Mutating a helical minibinder against a plant L-dopachrome isomerase

A tyrosine, sitting in a loop just past the end of a helix, was the only aromatic residue in this site on L-dopachrome isomerase from Mesangiospermae. The binder facing it was a 74-residue minibinder. All structures and outcomes here were predictions, with no measured affinities behind them.

Target sequence: MPTLNLFTNLPVDTVVASDILRDATKAVAKIIGKPESYVMILLNGGVPIAFAGTEEPAAYGELISIGGLGPSVNGKLSSTIAEILQTKLYIDSSRFYIKFYDVQRSFFGFNGSTF

Starting binder: SPTIRFLRKAAKQLLKFAKQKEPITSQQLRYADYVAIEFAKKRGVKQERDFNDKTTKEDIEEFVKEMEEWLKKQ

Computed backbone of the complex, before any changes:
């Protein structure tokens, strides 16, 4: 159920995309304290982004979870995902926004129903 | 200027690519090409550099020198 949706204006090669998906899956599962089998990561490269009025490399993320979020967890998620993006894509952390959504089970659909 | 600050950081990152032990990766070339587009935009000129699978570390270093020379005047 933890879902991370990432967007960047940089094109991302298939191999590097797989590396990011794997690293992000491990990090999200570990930090939130949920099995990797519940984690979904979306990575969208080559998306037009302007930040501070310019189109230099940037990224945006949304992380949705049924619980497991809070100030401490969110801080760790923000810094760890930023580090993945810096290491793999060379995107500066000062050009990365991430938003966190804590949602109720009935507002999250899976397998033809809700959680 | 946000763009000048970015270009200074980008020049440092590109220099790291030129000095690494490993061959330059395809992803690093995509980054270099993106930087070259932004650098041309800032100067109001057409981008003419082409970073591709034949690009060498020396090509990247030459680009970094061009960026650094321009940045010194800003």
């Amino acid at each position: 159920m933890p879902t991370l949706n990432l967007f960047t204006n940089l094109p991302v090669d298939t191999v590097v995309a797989s590396d990011i998906l794997r690293d992000a899956t491990k990090a999200v599962a570990k930090i939130i304290g949920k099995p990797e089998s519940y984690v979904m990561i979306l990575l969208n490269g080559g998306v037009p982004i302007a930040f501070a009025g310019t189109e230099e490399p940037a990224a945006y993320g949304e992380l949705i979870s049924i619980g497991g979020l809070g100030p401490s967890v969110n801080g760790k998620l923000s810094s760890t995902i930023a580090e993945i993006l810096q290491t793999k894509l060379y995107i500066d952390s000062s050009r990365f926004y991430i938003k966190f959504y804590d949602v109720q089970r009935s507002f999250f659909g899976f397998n033809g129903s809700t959680f | 200027s946000p763009t000048i600050r970015f270009l200074r950081k980008a020049a440092k990152q590109l220099l790291k690519f030129a000095k690494q032990k490993e061959p330059i990766t395809s992803q690093q070339l995509r980054y270099a090409d993106y930087v070259a587009i932004e650098f041309a935009k800032k100067r109001g000129v057409k981008q003419e550099r082409d970073f591709n699978d034949k690009t060498t570390k020396e090509d990247i270093e030459e680009f970094v020198k061009e960026m650094e020379e321009w940045l010194k005047k800003q």

The binder approached with its N-terminal loop and first two helices. Besides Tyr90, the target offered nonpolar side chains (Leu10, Pro11, Val16, Pro57, Leu89) and acidic ones (Asp13, Glu55, Glu56, Asp92). Each variant carried one binder mutation and was compared with the parent sequence, meaning the best design up to then.

1. D33L made the modelled interaction much stronger. Neither Asp33 nor Leu33, in helix 2, held a steady contact with the target, so direct contacts did not explain the gain. Leucine favors a helix more than aspartate does, and shedding a negative charge may have suited this acidic site. The binder's Glu38 also no longer sat close to the like-charged target Glu56. D33L was carried forward.

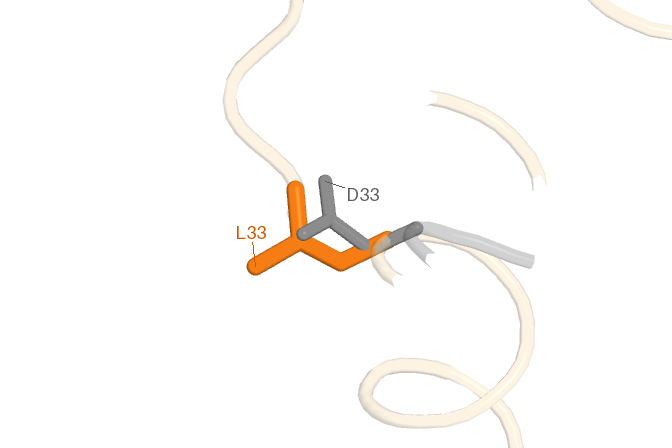
D33L, with no target residue near enough to draw; close-ups show the old side chain in gray, the new one in orange and target residues in blue. Throughout, dashed lines are the polar contacts of just the one model drawn; the discussion ignores those that don't recur across predictions.

2. With K9Q, predicted binding was much weaker. Lys9 in helix 1 had formed a salt bridge with the target's Asp92, whereas neutral glutamine found no steady partner. A new salt bridge between binder Arg30 and target Asp13 apparently could not compensate.

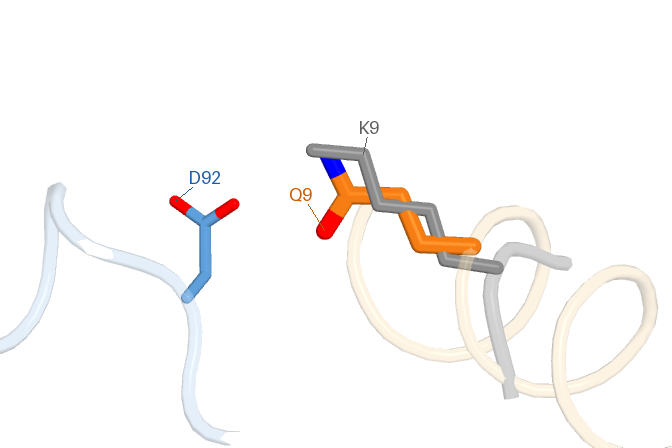
K9Q beside the target's Asp92.

3. Q13M was predicted to be harmless, though no improvement, and was not kept. Gln13 in helix 1 packed against the target's Tyr90, and methionine did the same. This suggested that a long, flexible side chain mattered more here than the amide.

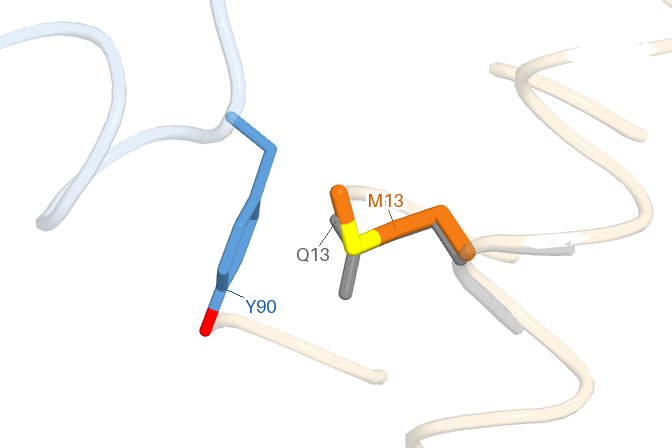
Q13M beside the target's Tyr90.

4. Q27N was a far poorer predicted binder. Gln27 in helix 2 had hydrogen-bonded to the target backbone at Pro11 and Asp13 while packing against Asp13, Val16 and Leu89. The variant could not be placed on the target with confidence. Asparagine has the same amide on a chain one carbon shorter, so it may have fallen short of those backbone groups.

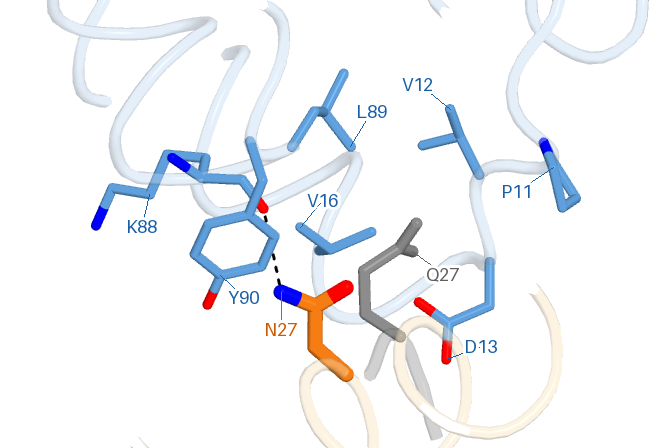
Q27N among target residues including Pro11, Asp13, Val16 and Leu89.

5. Y31E was predicted to be very harmful. Tyr31 in helix 2 had rested against the target's Tyr90, and with glutamate there the binding arrangement became uncertain. A likely reason was that a charged group had replaced a broad ring in largely nonpolar surroundings.

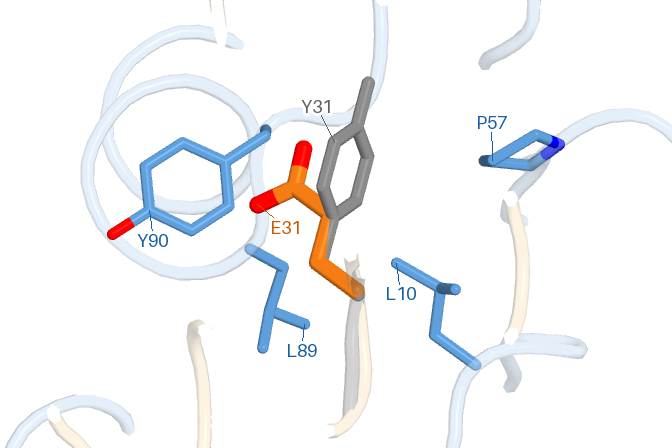
Y31E laid onto the parent's pose, with the target's Leu10, Pro57, Leu89 and Tyr90.

6. The modelled interaction got much weaker with F17H. Phe17 in helix 1 had also packed on the target's Tyr90, and no reliable pose emerged for the variant. Histidine is aromatic, but its smaller, more polar ring probably covered the tyrosine poorly.

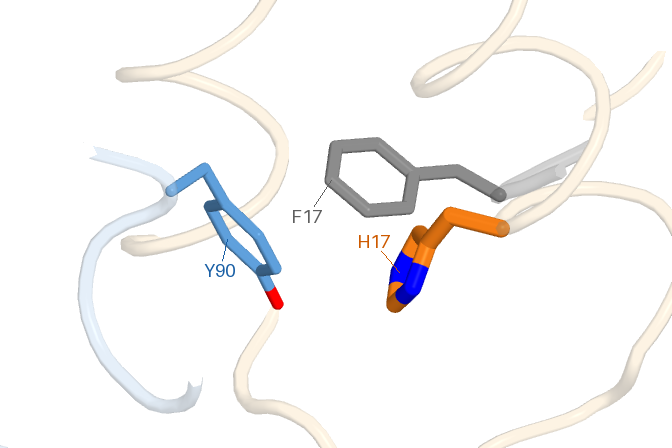
F17H laid onto the parent's pose, beside the target's Tyr90.

7. R30L gave a much better predicted binder. Arg30 in helix 2 had lain against the target's Pro11, Val12 and Asp13, without a steady salt bridge in the parent. Leucine kept the packing on Pro11 and Asp13. No contact was added, but a compact nonpolar side chain plausibly covered the proline at less cost than a flexible, charged one. The parent sequence now carried D33L and R30L.

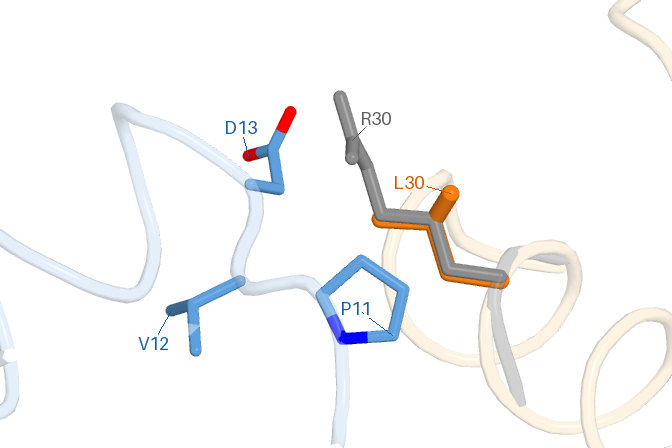
R30L against the target's Pro11, Val12 and Asp13.

8. Predicted binding was much weaker after Q28W. Gln28 in helix 2 had both hydrogen-bonded to the target's Tyr90 and packed on it, while tryptophan only grazed it. Hydrogen bonds from binder Thr3 to target Glu56 and from binder Tyr34 to target Asn9 also disappeared, hinting that the bulky ring had shifted the binder.

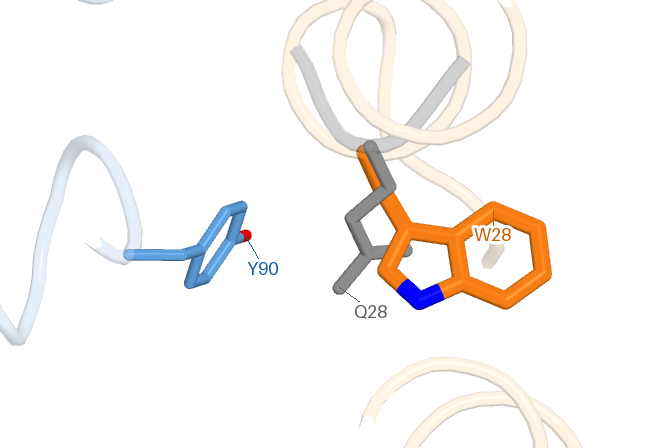
Q28W beside the target's Tyr90.

9. Y34L weakened the modelled interaction greatly. Tyr34 in helix 2 had hydrogen-bonded to the target's Asn9 and the backbone of Glu55, and packed on Asn9, Leu10 and Pro57. Leucine retained only the packing on Leu10 and Pro57. The position seemed to need the hydroxyl and reach of tyrosine to tie two target loops together.

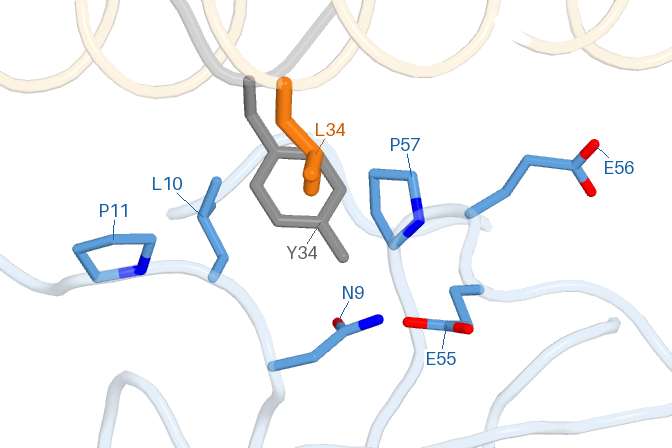
Y34L among target residues including Asn9, Leu10, Glu55 and Pro57.

10. P2I was predicted to do substantial harm. Isoleucine packed on the target's Glu56 just as Pro2 had in the N-terminal loop, and binder Ser1 even gained hydrogen bonds to target Glu55. However, binder Tyr34 lost its hold on target Asn9, and binder Tyr31 left target Leu10. Proline's rigidity may have held the loop in a shape compatible with those helix 2 contacts.

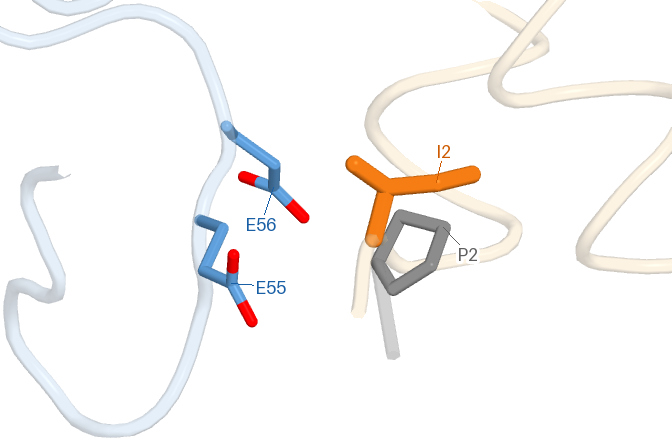
P2I near the target's Glu55 and Glu56.

11. Q13V made for a much poorer predicted binder. Valine hardly reached the target's Tyr90, against which both glutamine and methionine had packed. That fitted a need for length at this position, and valine's branching near the backbone is also unfavorable in a helix.

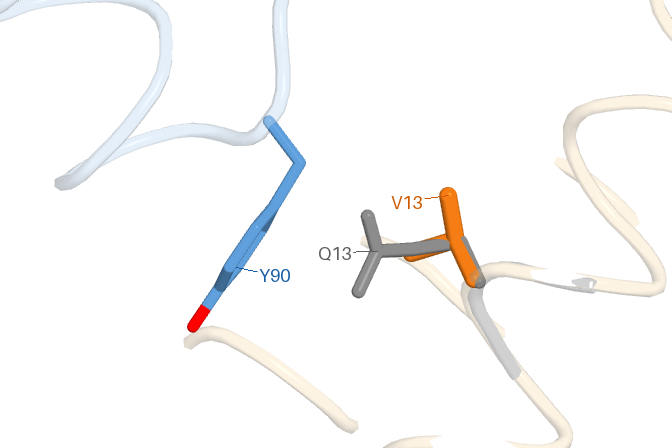
Q13V beside the target's Tyr90.

12. With Q27F, the modelled interaction got far weaker. The ring packed on the target's Val16, Leu89 and Tyr90, and the residue's backbone hydrogen-bonded to target Asp13. But the glutamine's side-chain bonds to the target backbone were gone, and binder Gln28 stopped packing on Tyr90. Nonpolar bulk appeared to be no substitute for a well-placed amide.

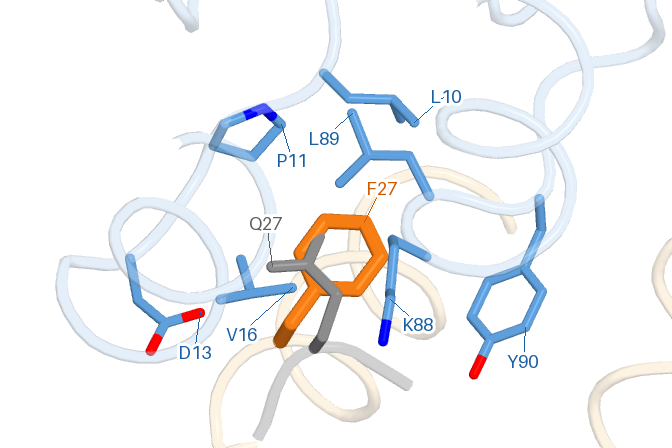
Q27F among target residues including Asp13, Val16, Leu89 and Tyr90.

13. K41G left predicted binding much weaker. The salt bridge from Lys41 in helix 2 to the target's Glu55 vanished, and binder Glu38 again sat close to target Glu56. Losing a positive charge beside these glutamates probably hurt, although glycine may also have loosened the helix.

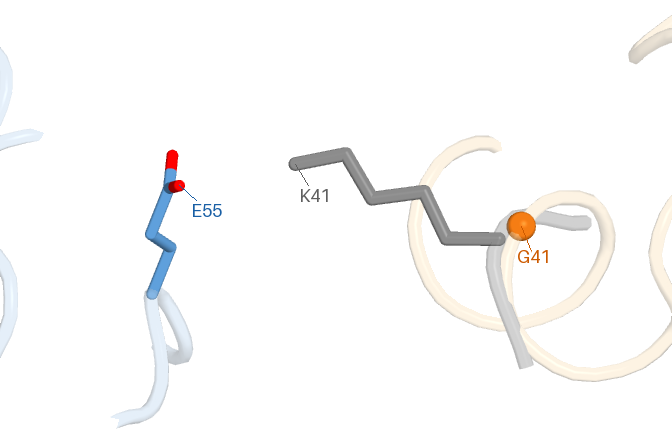
K41G beside the target's Glu55.

14. F17L was predicted to be strongly harmful. Leucine made only marginal contact with the target's Tyr90, where phenylalanine had packed, and binder Tyr31 lost touch with target Leu10. Together with the histidine result, this suggested that the position needed a large nonpolar ring.

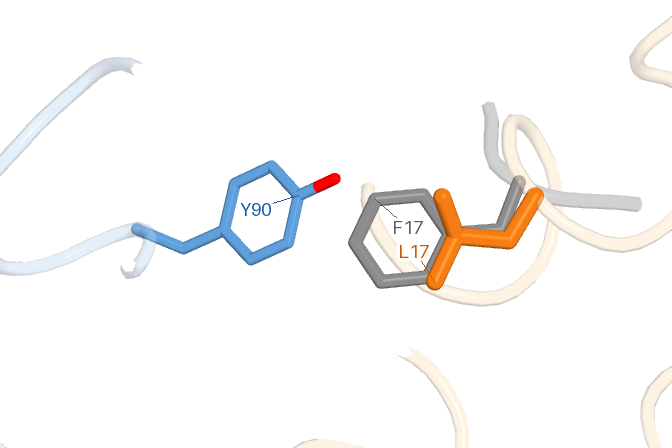
F17L beside the target's Tyr90.

15. S1K left predicted binding about the same, and the parent sequence stayed. Serine and lysine alike merely brushed the target's Thr54 from the tip of the binder. The added charge found no acidic partner, which may be why it brought nothing.

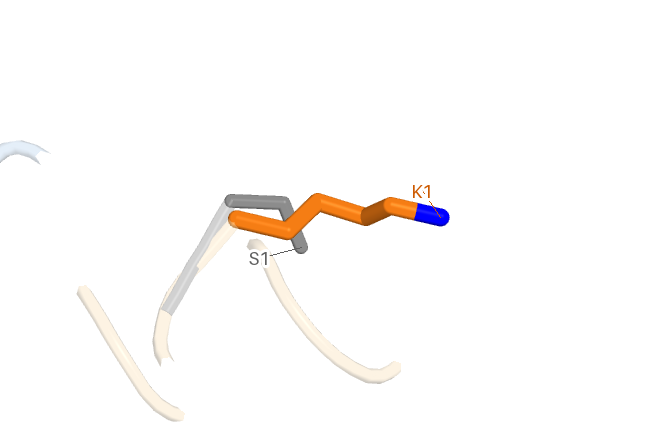
S1K, with no target residue near enough to draw.

16. Q27E was a far poorer predicted binder. Glutamate kept the packing on the target's Val16 and Leu89 and the hydrogen bond to the Asp13 backbone, but lost the one to Pro11. A carboxylate cannot donate a hydrogen bond to a backbone carbonyl, and it brought negative charge near Asp13. All three replacements thus pointed to a need for both glutamine's length and its amide.

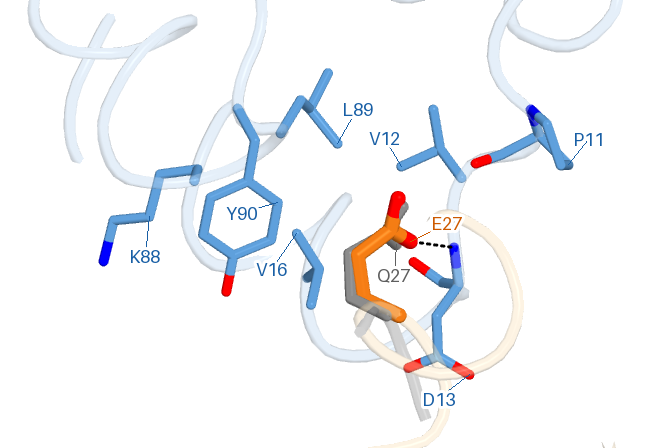
Q27E among target residues including Pro11, Asp13, Val16 and Leu89.

17. The modelled interaction got much weaker with S1N. Serine had only skimmed the target's Thr54, and asparagine had no steady contact. Binder Pro2 came away from target Glu56 and binder Tyr31 from target Leu10. Since lysine had been tolerated here, the contacts did not readily explain so large a drop.

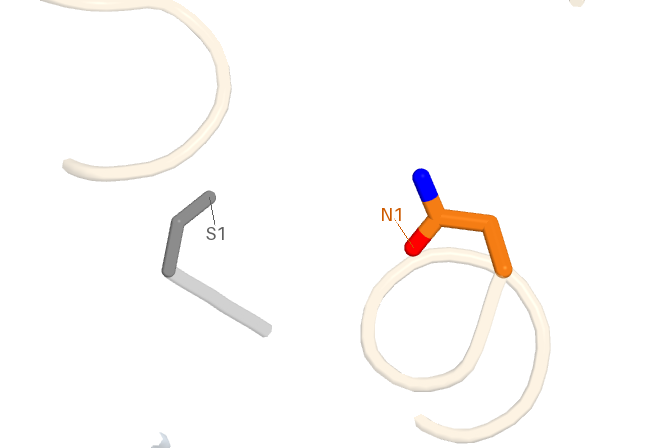
S1N, with the parent laid onto the variant's pose and no target residue near enough to draw.

18. S26H made no appreciable difference to predicted binding and was not adopted. Ser26 in helix 2 packed on the target's Asp13, and histidine kept that contact while adding a hydrogen bond to it. The new bond may have done little more than replace bonds to water.

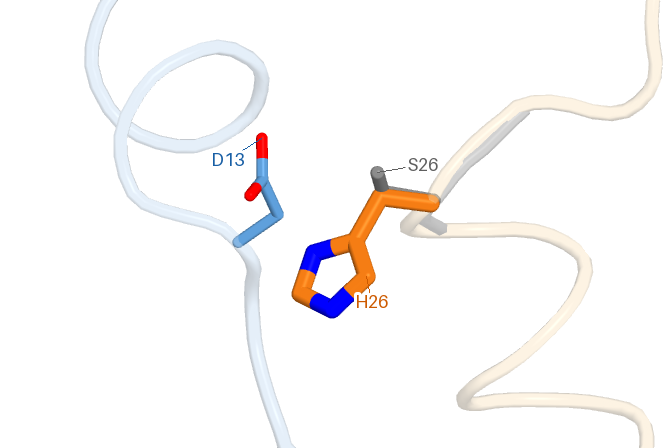
S26H beside the target's Asp13.

19. With F6Y, predicted binding was weaker. Tyrosine packed on the target's Glu56 and Pro57, as Phe6 in helix 1 had, but binder Tyr31 lost its contact with target Leu10. The added hydroxyl gained no hydrogen bond to the target and may have disturbed nearby packing.

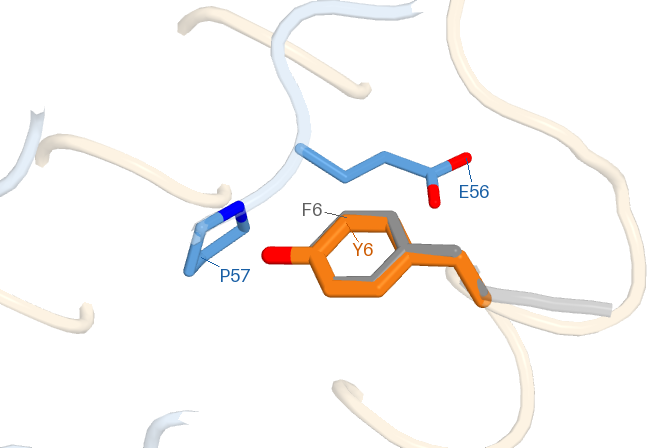
F6Y against the target's Glu56 and Pro57.

The best design overall carried D33L and R30L. It was a far better predicted binder than the start, and its interface was modelled with confidence.

Final binder: SPTIRFLRKAAKQLLKFAKQKEPITSQQLLYALYVAIEFAKKRGVKQERDFNDKTTKEDIEEFVKEMEEWLKKQ

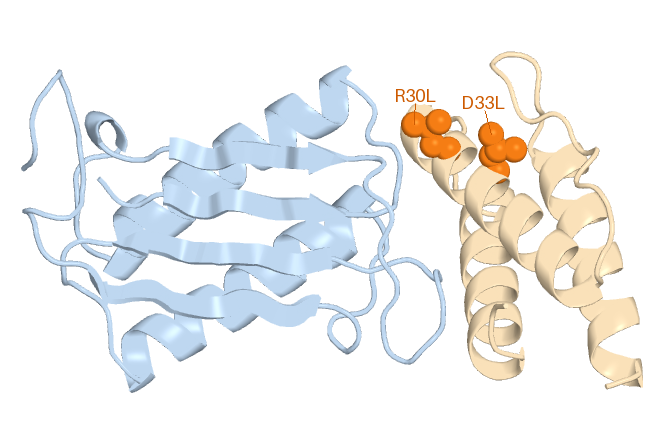
The final complex, with the target in pale blue, the binder in pale orange and the side chains at positions 30 and 33 as orange spheres.

The predictions favored a binder that surrounded the target's Tyr90 with aromatic rings at binder positions 17 and 31, glutamine at 28, and a long side chain such as glutamine or methionine at 13. The binder's Gln27 and Tyr34 supplied hydrogen bonds to the target's loops, while its Lys9 and Lys41 paired with target Asp92 and Glu55. Leucine was preferred at 30, over target Pro11, and at 33, away from direct contact. Near target Glu56, the binder's Pro2 and Phe6 were best left alone.

The predictions argued against shortening side chains that reached Tyr90, against acidic residues at 27, 31 or 33, against removing either paired lysine, and against trading hydrogen-bonding side chains at 27, 28 or 34 for nonpolar bulk.